A binder at this site on a symmetrical bis(5'-nucleosyl)-tetraphosphatase from Chloroflexota faced a mixed surface. Proline, leucine, isoleucine and valine lay among histidines and charged side chains, so the problem was to cover nonpolar patches without taking water from polar groups and leaving them unpaired.

Target sequence: MELPTLLIKHLNGLPEGLAAHVKRVQIIARDLAKVHGVDPDIAELTAAAHDVARHINPKRLLEEAEKLGLKINSVERYNPILLHGAVGSAWLEADGSIENREVLEGVRWHTTSHPDLSQVGQVVMLADKLDPVKAKKFPFQEDVRNAAFKDLKDGTLVFLEGVFKQQQDRKETFHPAAVDTRNSIILATYC

Starting minibinder, 88 residues: MTEKLDELMEQIWAASFTDPARAREGVDRLLAEIERGEGASPAEVRREARRRKRYLKALYDDLGPEFSDEVNEIFREAIRALEEFLAR

Folding the sequences together gives this model.
Amino acid sequence: MELPTLLIKHLNGLPEGLAAHVKRVQIIARDLAKVHGVDPDIAELTAAAHDVARHINPKRLLEEAEKLGLKINSVERYNPILLHGAVGSAWLEADGSIENREVLEGVRWHTTSHPDLSQVGQVVMLADKLDPVKAKKFPFQEDVRNAAFKDLKDGTLVFLEGVFKQQQDRKETFHPAAVDTRNSIILATYC
Amino acid sequence: MTEKLDELMEQIWAASFTDPARAREGVDRLLAEIERGEGASPAEVRREARRRKRYLKALYDDLGPEFSDEVNEIFREAIRALEEFLAR
Repeated sequence: MELPTLLIKHLNGLPEGLAAHVKRVQIIARDLAKVHGVDPDIAELTAAAHDVARHINPKRLLEEAEKLGLKINSVERYNPILLHGAVGSAWLEADGSIENREVLEGVRWHTTSHPDLSQVGQVVMLADKLDPVKAKKFPFQEDVRNAAFKDLKDGTLVFLEGVFKQQQDRKETFHPAAVDTRNSIILATYC
Repeated sequence: MTEKLDELMEQIWAASFTDPARAREGVDRLLAEIERGEGASPAEVRREARRRKRYLKALYDDLGPEFSDEVNEIFREAIRALEEFLAR
């Protein structure tokens, strides 16, 4: 797949380890998209773009989000790393690297998911968590993989419940969009 | 004290992807500043130690898969040192 020239410029700025992560997520996103009848080219493009701001330190991410006029909640002020999707999406939109709204929303919400996220965005959010090098970070990753290749919402639910357990055990915050996403899946399935 | 620790955190971040020796230097100086506690009350020092441990742990948990083994060891050592400081 041929990527936009301006996006390639962003990708060339990434440290080697992050660039390698992005390439792995592109492959996983394409494979997952095919299984679910989701456009694999758009899923791969979204995956390629998802981490353009990932290497930016937390203090600068907060400053960039403020300069961009982004709404910042208290959880994000506490842990500004959570802003890298929103900042990355805004950068790509502002410089014309990406015009497709579905791609931009997938980049924006790839870390936490969102209840209104498209299937493309759901594919990329899951593909990002399924990178094999993240297996130690997510001990429940195999359960996520098994669920995600059958049903995107079930894969998302399995992931969110696993990460919420980790956050509870560590006395960490939950991001509001992640909570809303879980509630949305529960309401749609059982209510 | 806070400004100096902020500067050292920026050094650690900037070096973590490309320069393990400079990342180690930043961590060593950050730990030394916290141990010295110069110009700060014991409560302020402990608050800064908790803040810096939280920041380093968040980076390690999130970006560790992308860091070298050497950088990850530097982060583990720093987090342990701060845990030990806070346990006193």

All structures here were computed models, and all binding outcomes were predictions drawn from them rather than measurements. Each round edited the reference, meaning the best design so far.

## Round 1: Ala58Thr

Ala58, on binder helix 3, grazed target Ile81. The predicted affinity class for Ala58Thr was unaltered, so the starting design remained the reference. Threonine only brushed target Asn79 and Ile81, apparently adding little useful surface.

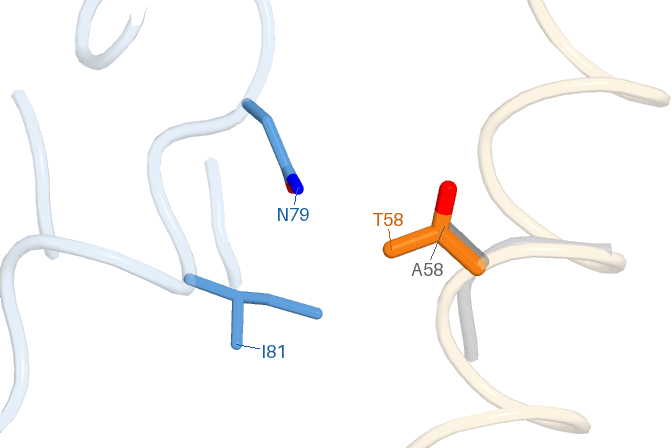
Ala58Thr beside target Asn79 and Ile81, with the old side chain gray, the new one orange and target residues blue. Only one of the repeated predictions is pictured each time, with dashes for its possible hydrogen bonds; only those that persist from model to model count as bonds in the text.

## Round 2: Phe17Ile + Ala58Val

Phe17, on binder helix 1, rested against target Pro15, Leu18 and His55, while Ala58 lay near target Ile81. The pair was predicted to be detrimental to binding and was dropped. The complex could not be modeled confidently, leaving no contacts to interpret and no way to blame either edit alone.

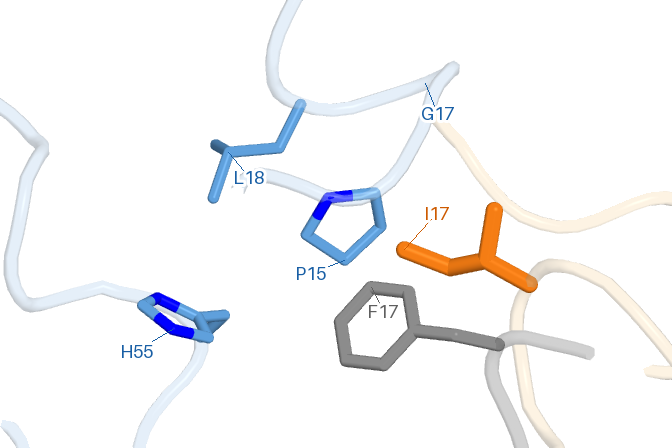
Phe17Ile with target Pro15, Gly17, Leu18 and His55.

## Round 3: Tyr55Ala + Pro65Phe

On binder helix 3, Tyr55 met target Pro58, and Pro65 met target Val133. The variant was predicted to bind less avidly than the reference and was set aside. Again no reliable pose emerged. Losing the tyrosine ring or replacing a compact, rigid proline could each have mattered.

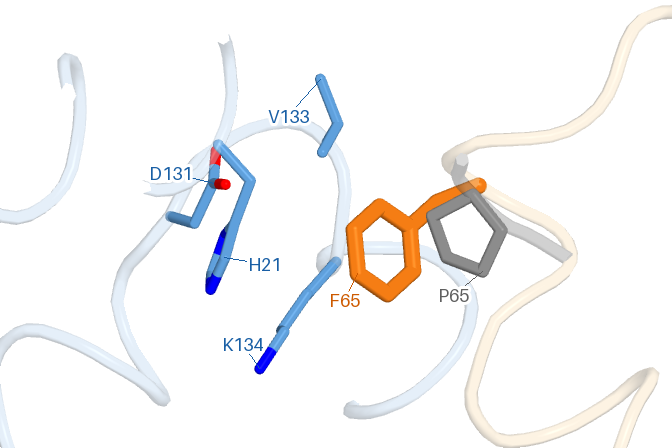
Pro65Phe with target His21, Asp131, Val133 and Lys134.

## Round 4: Arg54Phe + Leu59Phe + Glu66His

All three positions lay on binder helix 3. Arg54 leaned on and hydrogen-bonded to target Tyr78, Leu59 touched target Pro58, and Glu66 met target Gly17, Leu18 and His21, close to the like charge of Asp131.

With these edits, the binder was expected to bind about as tightly, and the reference stood. Phe54 contacted target Tyr78 and Asn79, Phe59 only grazed target Ile81, and His66 kept the glutamate's packing without its repulsion. Gains and losses may have canceled.

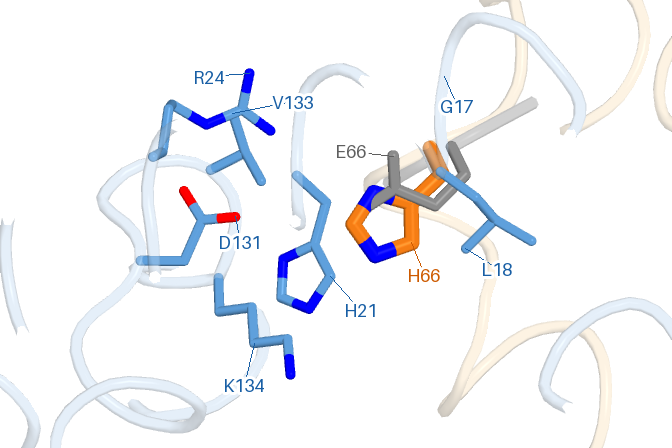
Glu66His among target Gly17, Leu18, His21 and Asp131.

## Round 5: Glu10Ala

Glu10, on binder helix 1, hydrogen-bonded to target Asn57. Predicted affinity for Glu10Ala improved, making this the reference.

Alanine hardly reached Asn57. Binder Arg54 gained a hydrogen bond to the backbone of target Tyr78, while binder Trp13 and Glu66 lost packing against target His55 and His21, respectively. These shifts did not clearly explain the gain. Perhaps the glutamate's hydrogen bond had not repaid the cost of partly desolvating its charge.

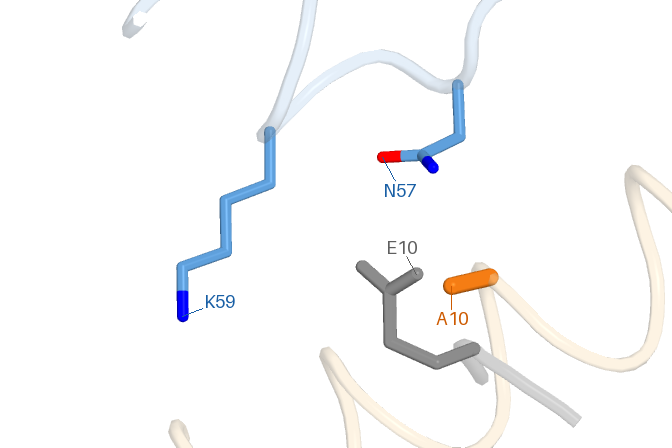
Glu10Ala beside target Asn57 and Lys59.

## Round 6: Ala58Val + Glu66Phe + Phe75Leu

In the reference, Ala58 skimmed target Arg54 and Ile81. Glu66 touched target Gly17 and formed a salt bridge with target Arg24, but still sat near Asp131. Phe75, on binder helix 4, had no steady target contact.

The combination was predicted to be strongly beneficial and became the reference. Val58 settled against target Ile81, and Phe66 covered target Leu18, His21 and Val133, although binder Asp62 lost its packing against target Arg54. Better nonpolar burial and relief of charge repulsion were plausible reasons, but no edit's share was isolated.

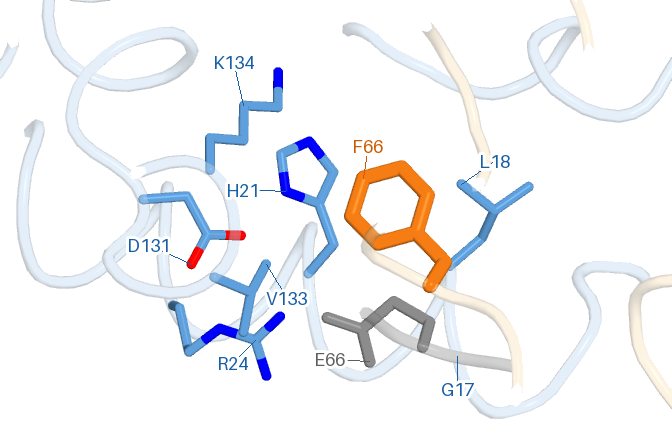
Glu66Phe among target Leu18, His21, Arg24, Asp131 and Val133.

## Round 7: Tyr55Asn

Binder Tyr55 now lay against target Pro58 and Pro80. The Tyr55Asn variant was predicted to bind about as well as the reference and was not kept. Asparagine made no lasting target contact, suggesting that the ring's packing brought little net benefit.

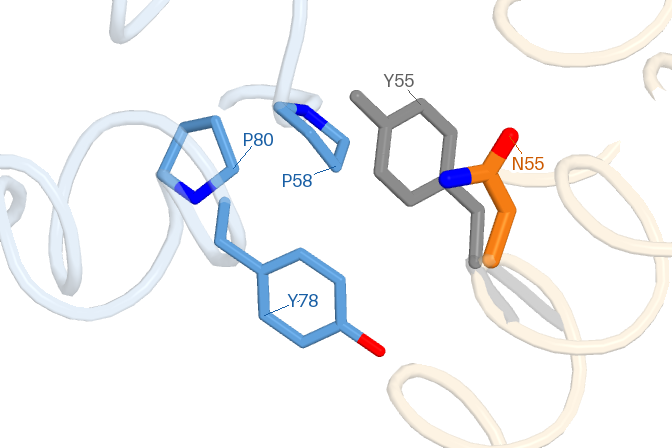
Tyr55Asn near target Pro58, Tyr78 and Pro80.

## Round 8: Phe17Arg

Binder Phe17 still covered target Pro15, Leu18 and His55. With Phe17Arg, the binder was expected to bind far less tightly, so phenylalanine stayed. Arginine retained Pro15 and His55 and even hydrogen-bonded to the His55 backbone, but lost Leu18. A flexible, charged chain probably made a poor substitute for a flat ring on this largely nonpolar patch.

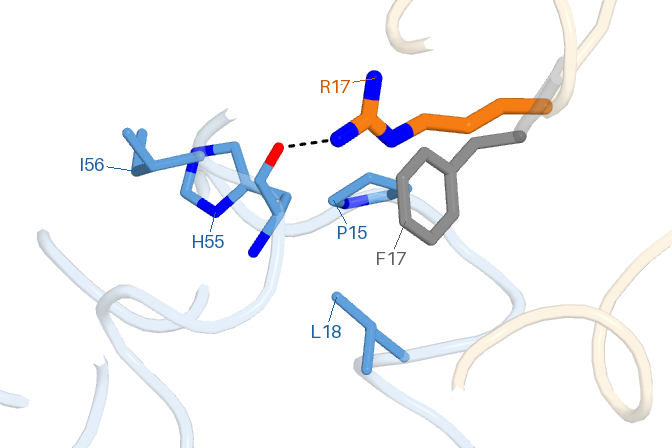
Phe17Arg with target Pro15, Leu18, His55 and Ile56.

## Round 9: Asp62Glu

Asp62, on binder helix 3, formed salt bridges with target Arg54 and Lys137 and touched Ile81. Computed affinity for Asp62Glu was essentially unaltered, and the reference held. Glutamate kept the same partners, whose flexible basic chains apparently accommodated an acid one methylene longer.

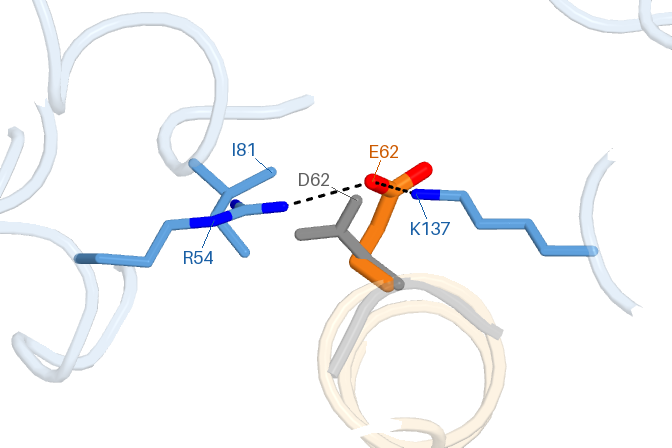
Asp62Glu with target Arg54, Ile81 and Lys137.

## Round 10: Trp13Ser

Trp13, on binder helix 1, spanned target Asn57, Pro58 and Ile81. Trp13Ser was expected to be detrimental to binding and was discarded. Serine kept only a glancing contact with Asn57, so the loss probably reflected the broad surface that the indole had covered.

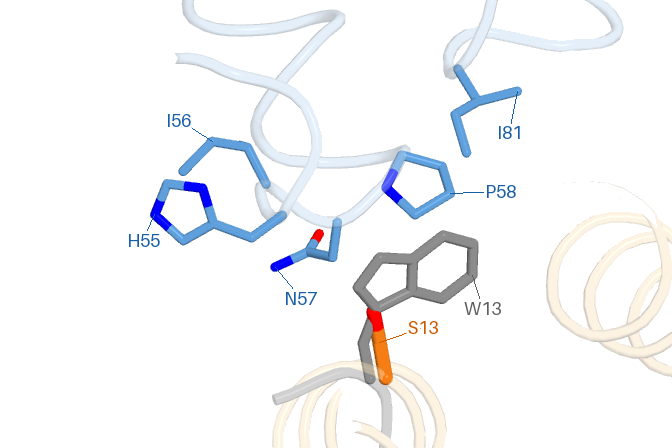
Trp13Ser with target His55, Ile56, Asn57, Pro58 and Ile81.

## Round 11: Thr18Met + Arg54Ile

Thr18, on binder helix 1, brushed target Pro15, and binder Arg54 lay against target Tyr78. The variant was predicted to bind less avidly than the reference and was not adopted. Met18 found no steady partner on the target, while Ile54 still met Tyr78. These small contact changes did not explain the decline or single out an edit.

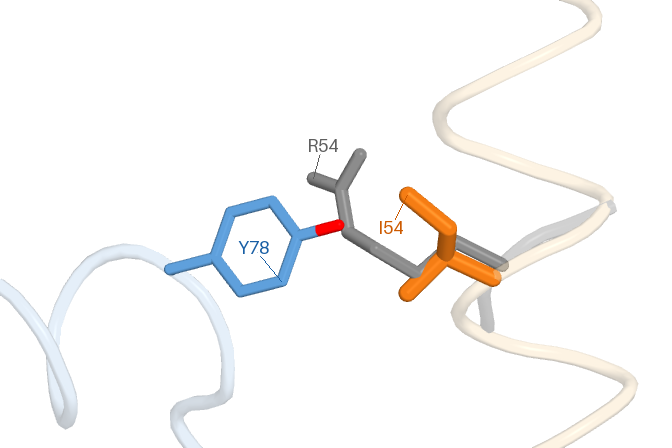
Binder Arg54Ile beside target Tyr78.

## Round 12: Asp6Met + Phe17Ala + Val58Ala

Asp6, on binder helix 1, touched target Lys59. Phe17 covered target Pro15, Leu18 and His55, and Val58 met target Ile81. With these edits, binding was expected to be much weaker, and none was retained.

Met6 kept the lysine contact, but Ala17 reached only Pro15, and Ala58 scarcely reached Ile81. Shrinking two nonpolar side chains probably outweighed the new packing of binder Ala10 against target Asn57 and a hydrogen bond from binder Arg54 to target Tyr78.

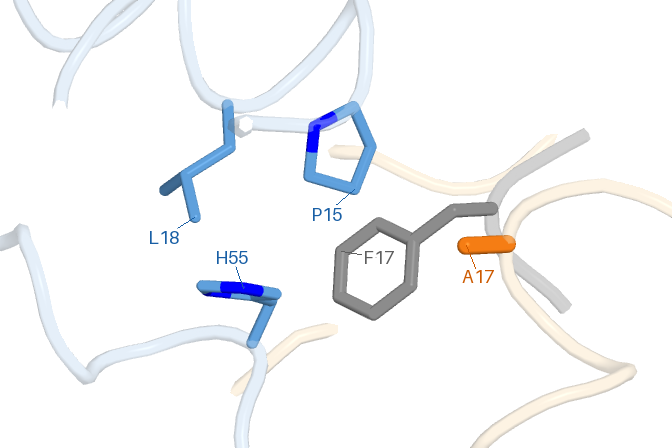
Phe17Ala with target Pro15, Leu18 and His55.

## Round 13: Phe17Leu + Arg54Lys + Phe66Leu

Binder Phe17 and Phe66 shared target Leu18, the former also touching Pro15 and His55, the latter His21 and Val133. Binder Arg54 rested on target Tyr78. Predicted affinity for the trio was severely compromised, and the reference stayed.

Leu17 lost target Leu18, and Leu66 lost target Val133, whereas Lys54 kept Tyr78 and hydrogen-bonded to its backbone. Since leucine is also hydrophobic, ring size or shape may have mattered at one or both sites, though the lysine could not be cleared of blame.

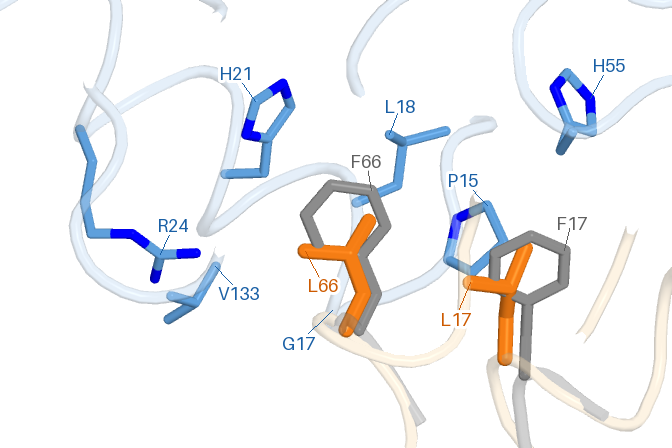
Phe66Leu and Phe17Leu with target Pro15, Leu18, His21, His55 and Val133.

## Round 14: Lys4Arg + Arg36Ala + Glu73Ala

These residues, on binder helices 1, 2 and 4, had no persistent target contacts. The edits were predicted to be neutral for binding and were not carried forward. The replacements also stayed off the interface, the probable reason for their neutrality. Elsewhere, binder Trp13 gained target Ile56, and binder Asp6 lost target Lys59.

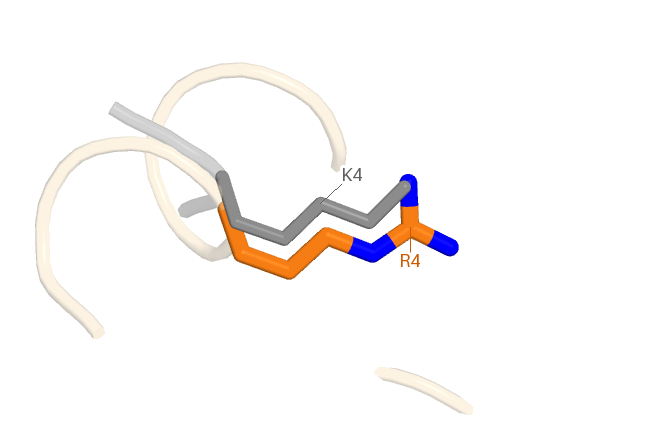
Lys4Arg, with no target residue close enough to draw.

## Round 15: Tyr55Thr + Asp62Glu

Binder Tyr55 touched target Pro58 and Pro80, while Asp62 bridged target Arg54 and Lys137 and met Ile81. The variant was predicted to bind more avidly and became the reference.

Thr55 only grazed Pro58, Glu62 kept all three partners, and binder Trp13 gained target Ile56. Asp62Glu alone had been neutral, which pointed to the threonine or to the combination. The contacts offered no clear mechanism, since the Ile56 contact had also appeared in round 14 without benefit.

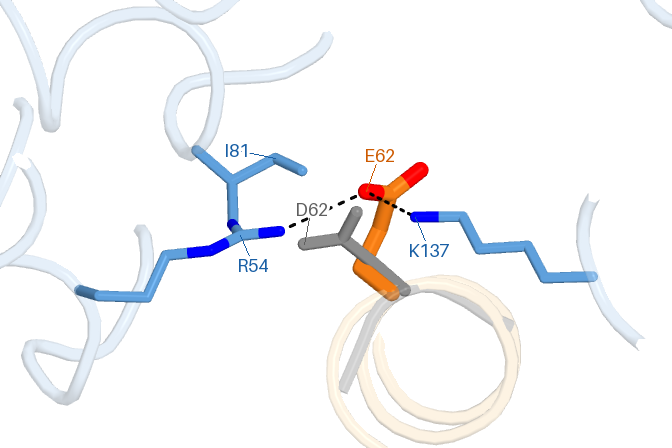
Asp62Glu beside target Arg54, Ile81 and Lys137.

## Round 16: Arg54Leu

Binder Arg54 still leaned on target Tyr78. With Arg54Leu, the binder was expected to bind about as tightly, and arginine was retained. Leucine met the same ring, suggesting that this contact relied more on the side chain's hydrocarbon than on its charge.

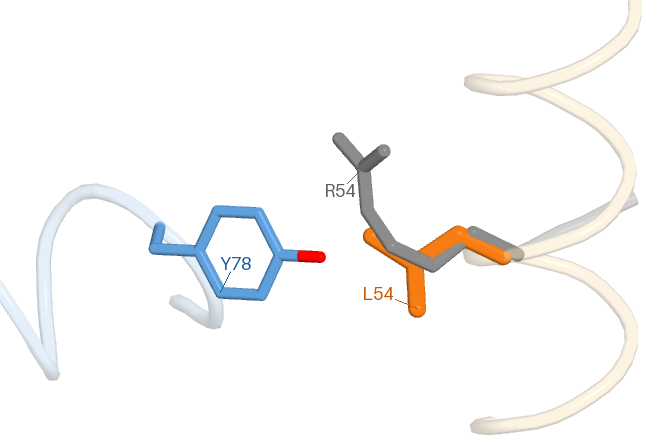
Binder Arg54Leu beside target Tyr78.

## Round 17: Phe17His

In this reference, binder Phe17 contacted target Pro15 and His55. The predicted affinity class for Phe17His was unaltered, and the edit was not kept. Histidine held both contacts and added target Leu18, while binder Phe66 gained target Gly17. A flat aromatic ring, even a polar one, seemed sufficient here.

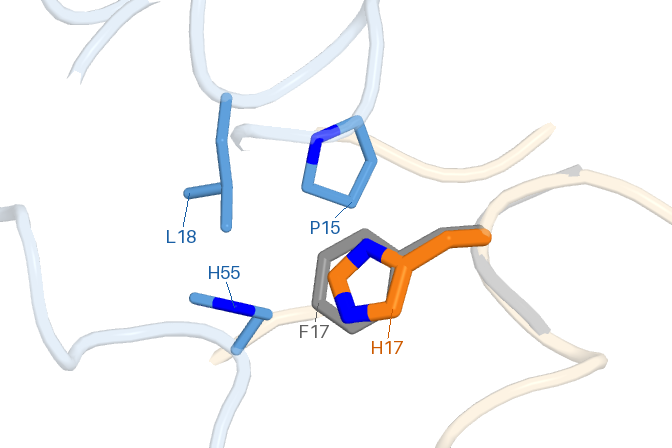
Phe17His with target Pro15, Leu18 and His55.

## Round 18: Glu62Met + Leu63Phe

Binder Glu62 paired with target Arg54 and Lys137 and touched Ile81, and its helix 3 neighbor Leu63 lay against the same arginine. The pair was predicted to be highly detrimental to binding and was rejected.

Met62 kept Ile81 and made a backbone hydrogen bond to target Arg54, but both salt bridges vanished. Phe63 contacted target Leu18 and Arg54. Binder Thr55 gained packing against target Pro58, and Phe66 lost target Lys134. Depriving two positive charges of their partner was the likeliest cause, although the bulkier Phe63 may have contributed.

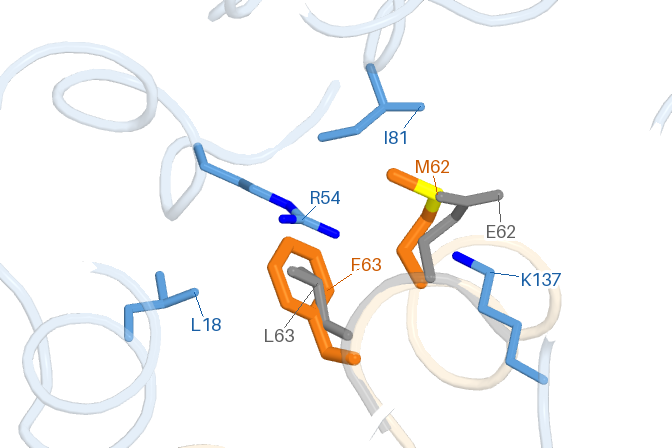
Glu62Met and Leu63Phe with target Leu18, Arg54, Ile81 and Lys137.

## What the predictions favored

The best design came from round 15 and carried Glu10Ala + Tyr55Thr + Ala58Val + Asp62Glu + Glu66Phe + Phe75Leu. It was predicted to bind far better than the start, with a confidently modeled interface.

Final sequence: MTEKLDELMAQIWAASFTDPARAREGVDRLLAEIERGEGASPAEVRREARRRKRTLKVLYDELGPFFSDEVNEILREAIRALEEFLAR

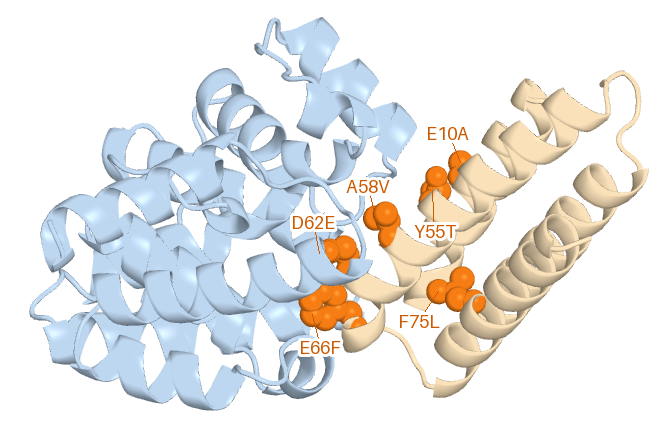
The final complex, with the target pale blue, the binder pale orange and side chains that differ from the start as orange spheres.

On binder helix 1, the predictions favored two rings: Trp13 across target Ile56, Asn57, Pro58 and Ile81, with a hydrogen bond to the His55 backbone, and phenylalanine or histidine at position 17 against target Pro15 and His55. On helix 3, they favored an acid at 62 to pair with target Arg54 and Lys137, valine at 58 against target Ile81, and phenylalanine at 66 over target Leu18, His21, Val133 and Lys134. Support for these three preferences came from combined edits.

Alanine was preferred to glutamate at binder position 10, position 55 needed no ring, and position 54 accepted leucine. The changes to avoid were shrinking Trp13, placing arginine at 17 and, on less direct evidence, trading the rings at 17 and 66 for aliphatic side chains or removing the negative charge at 62.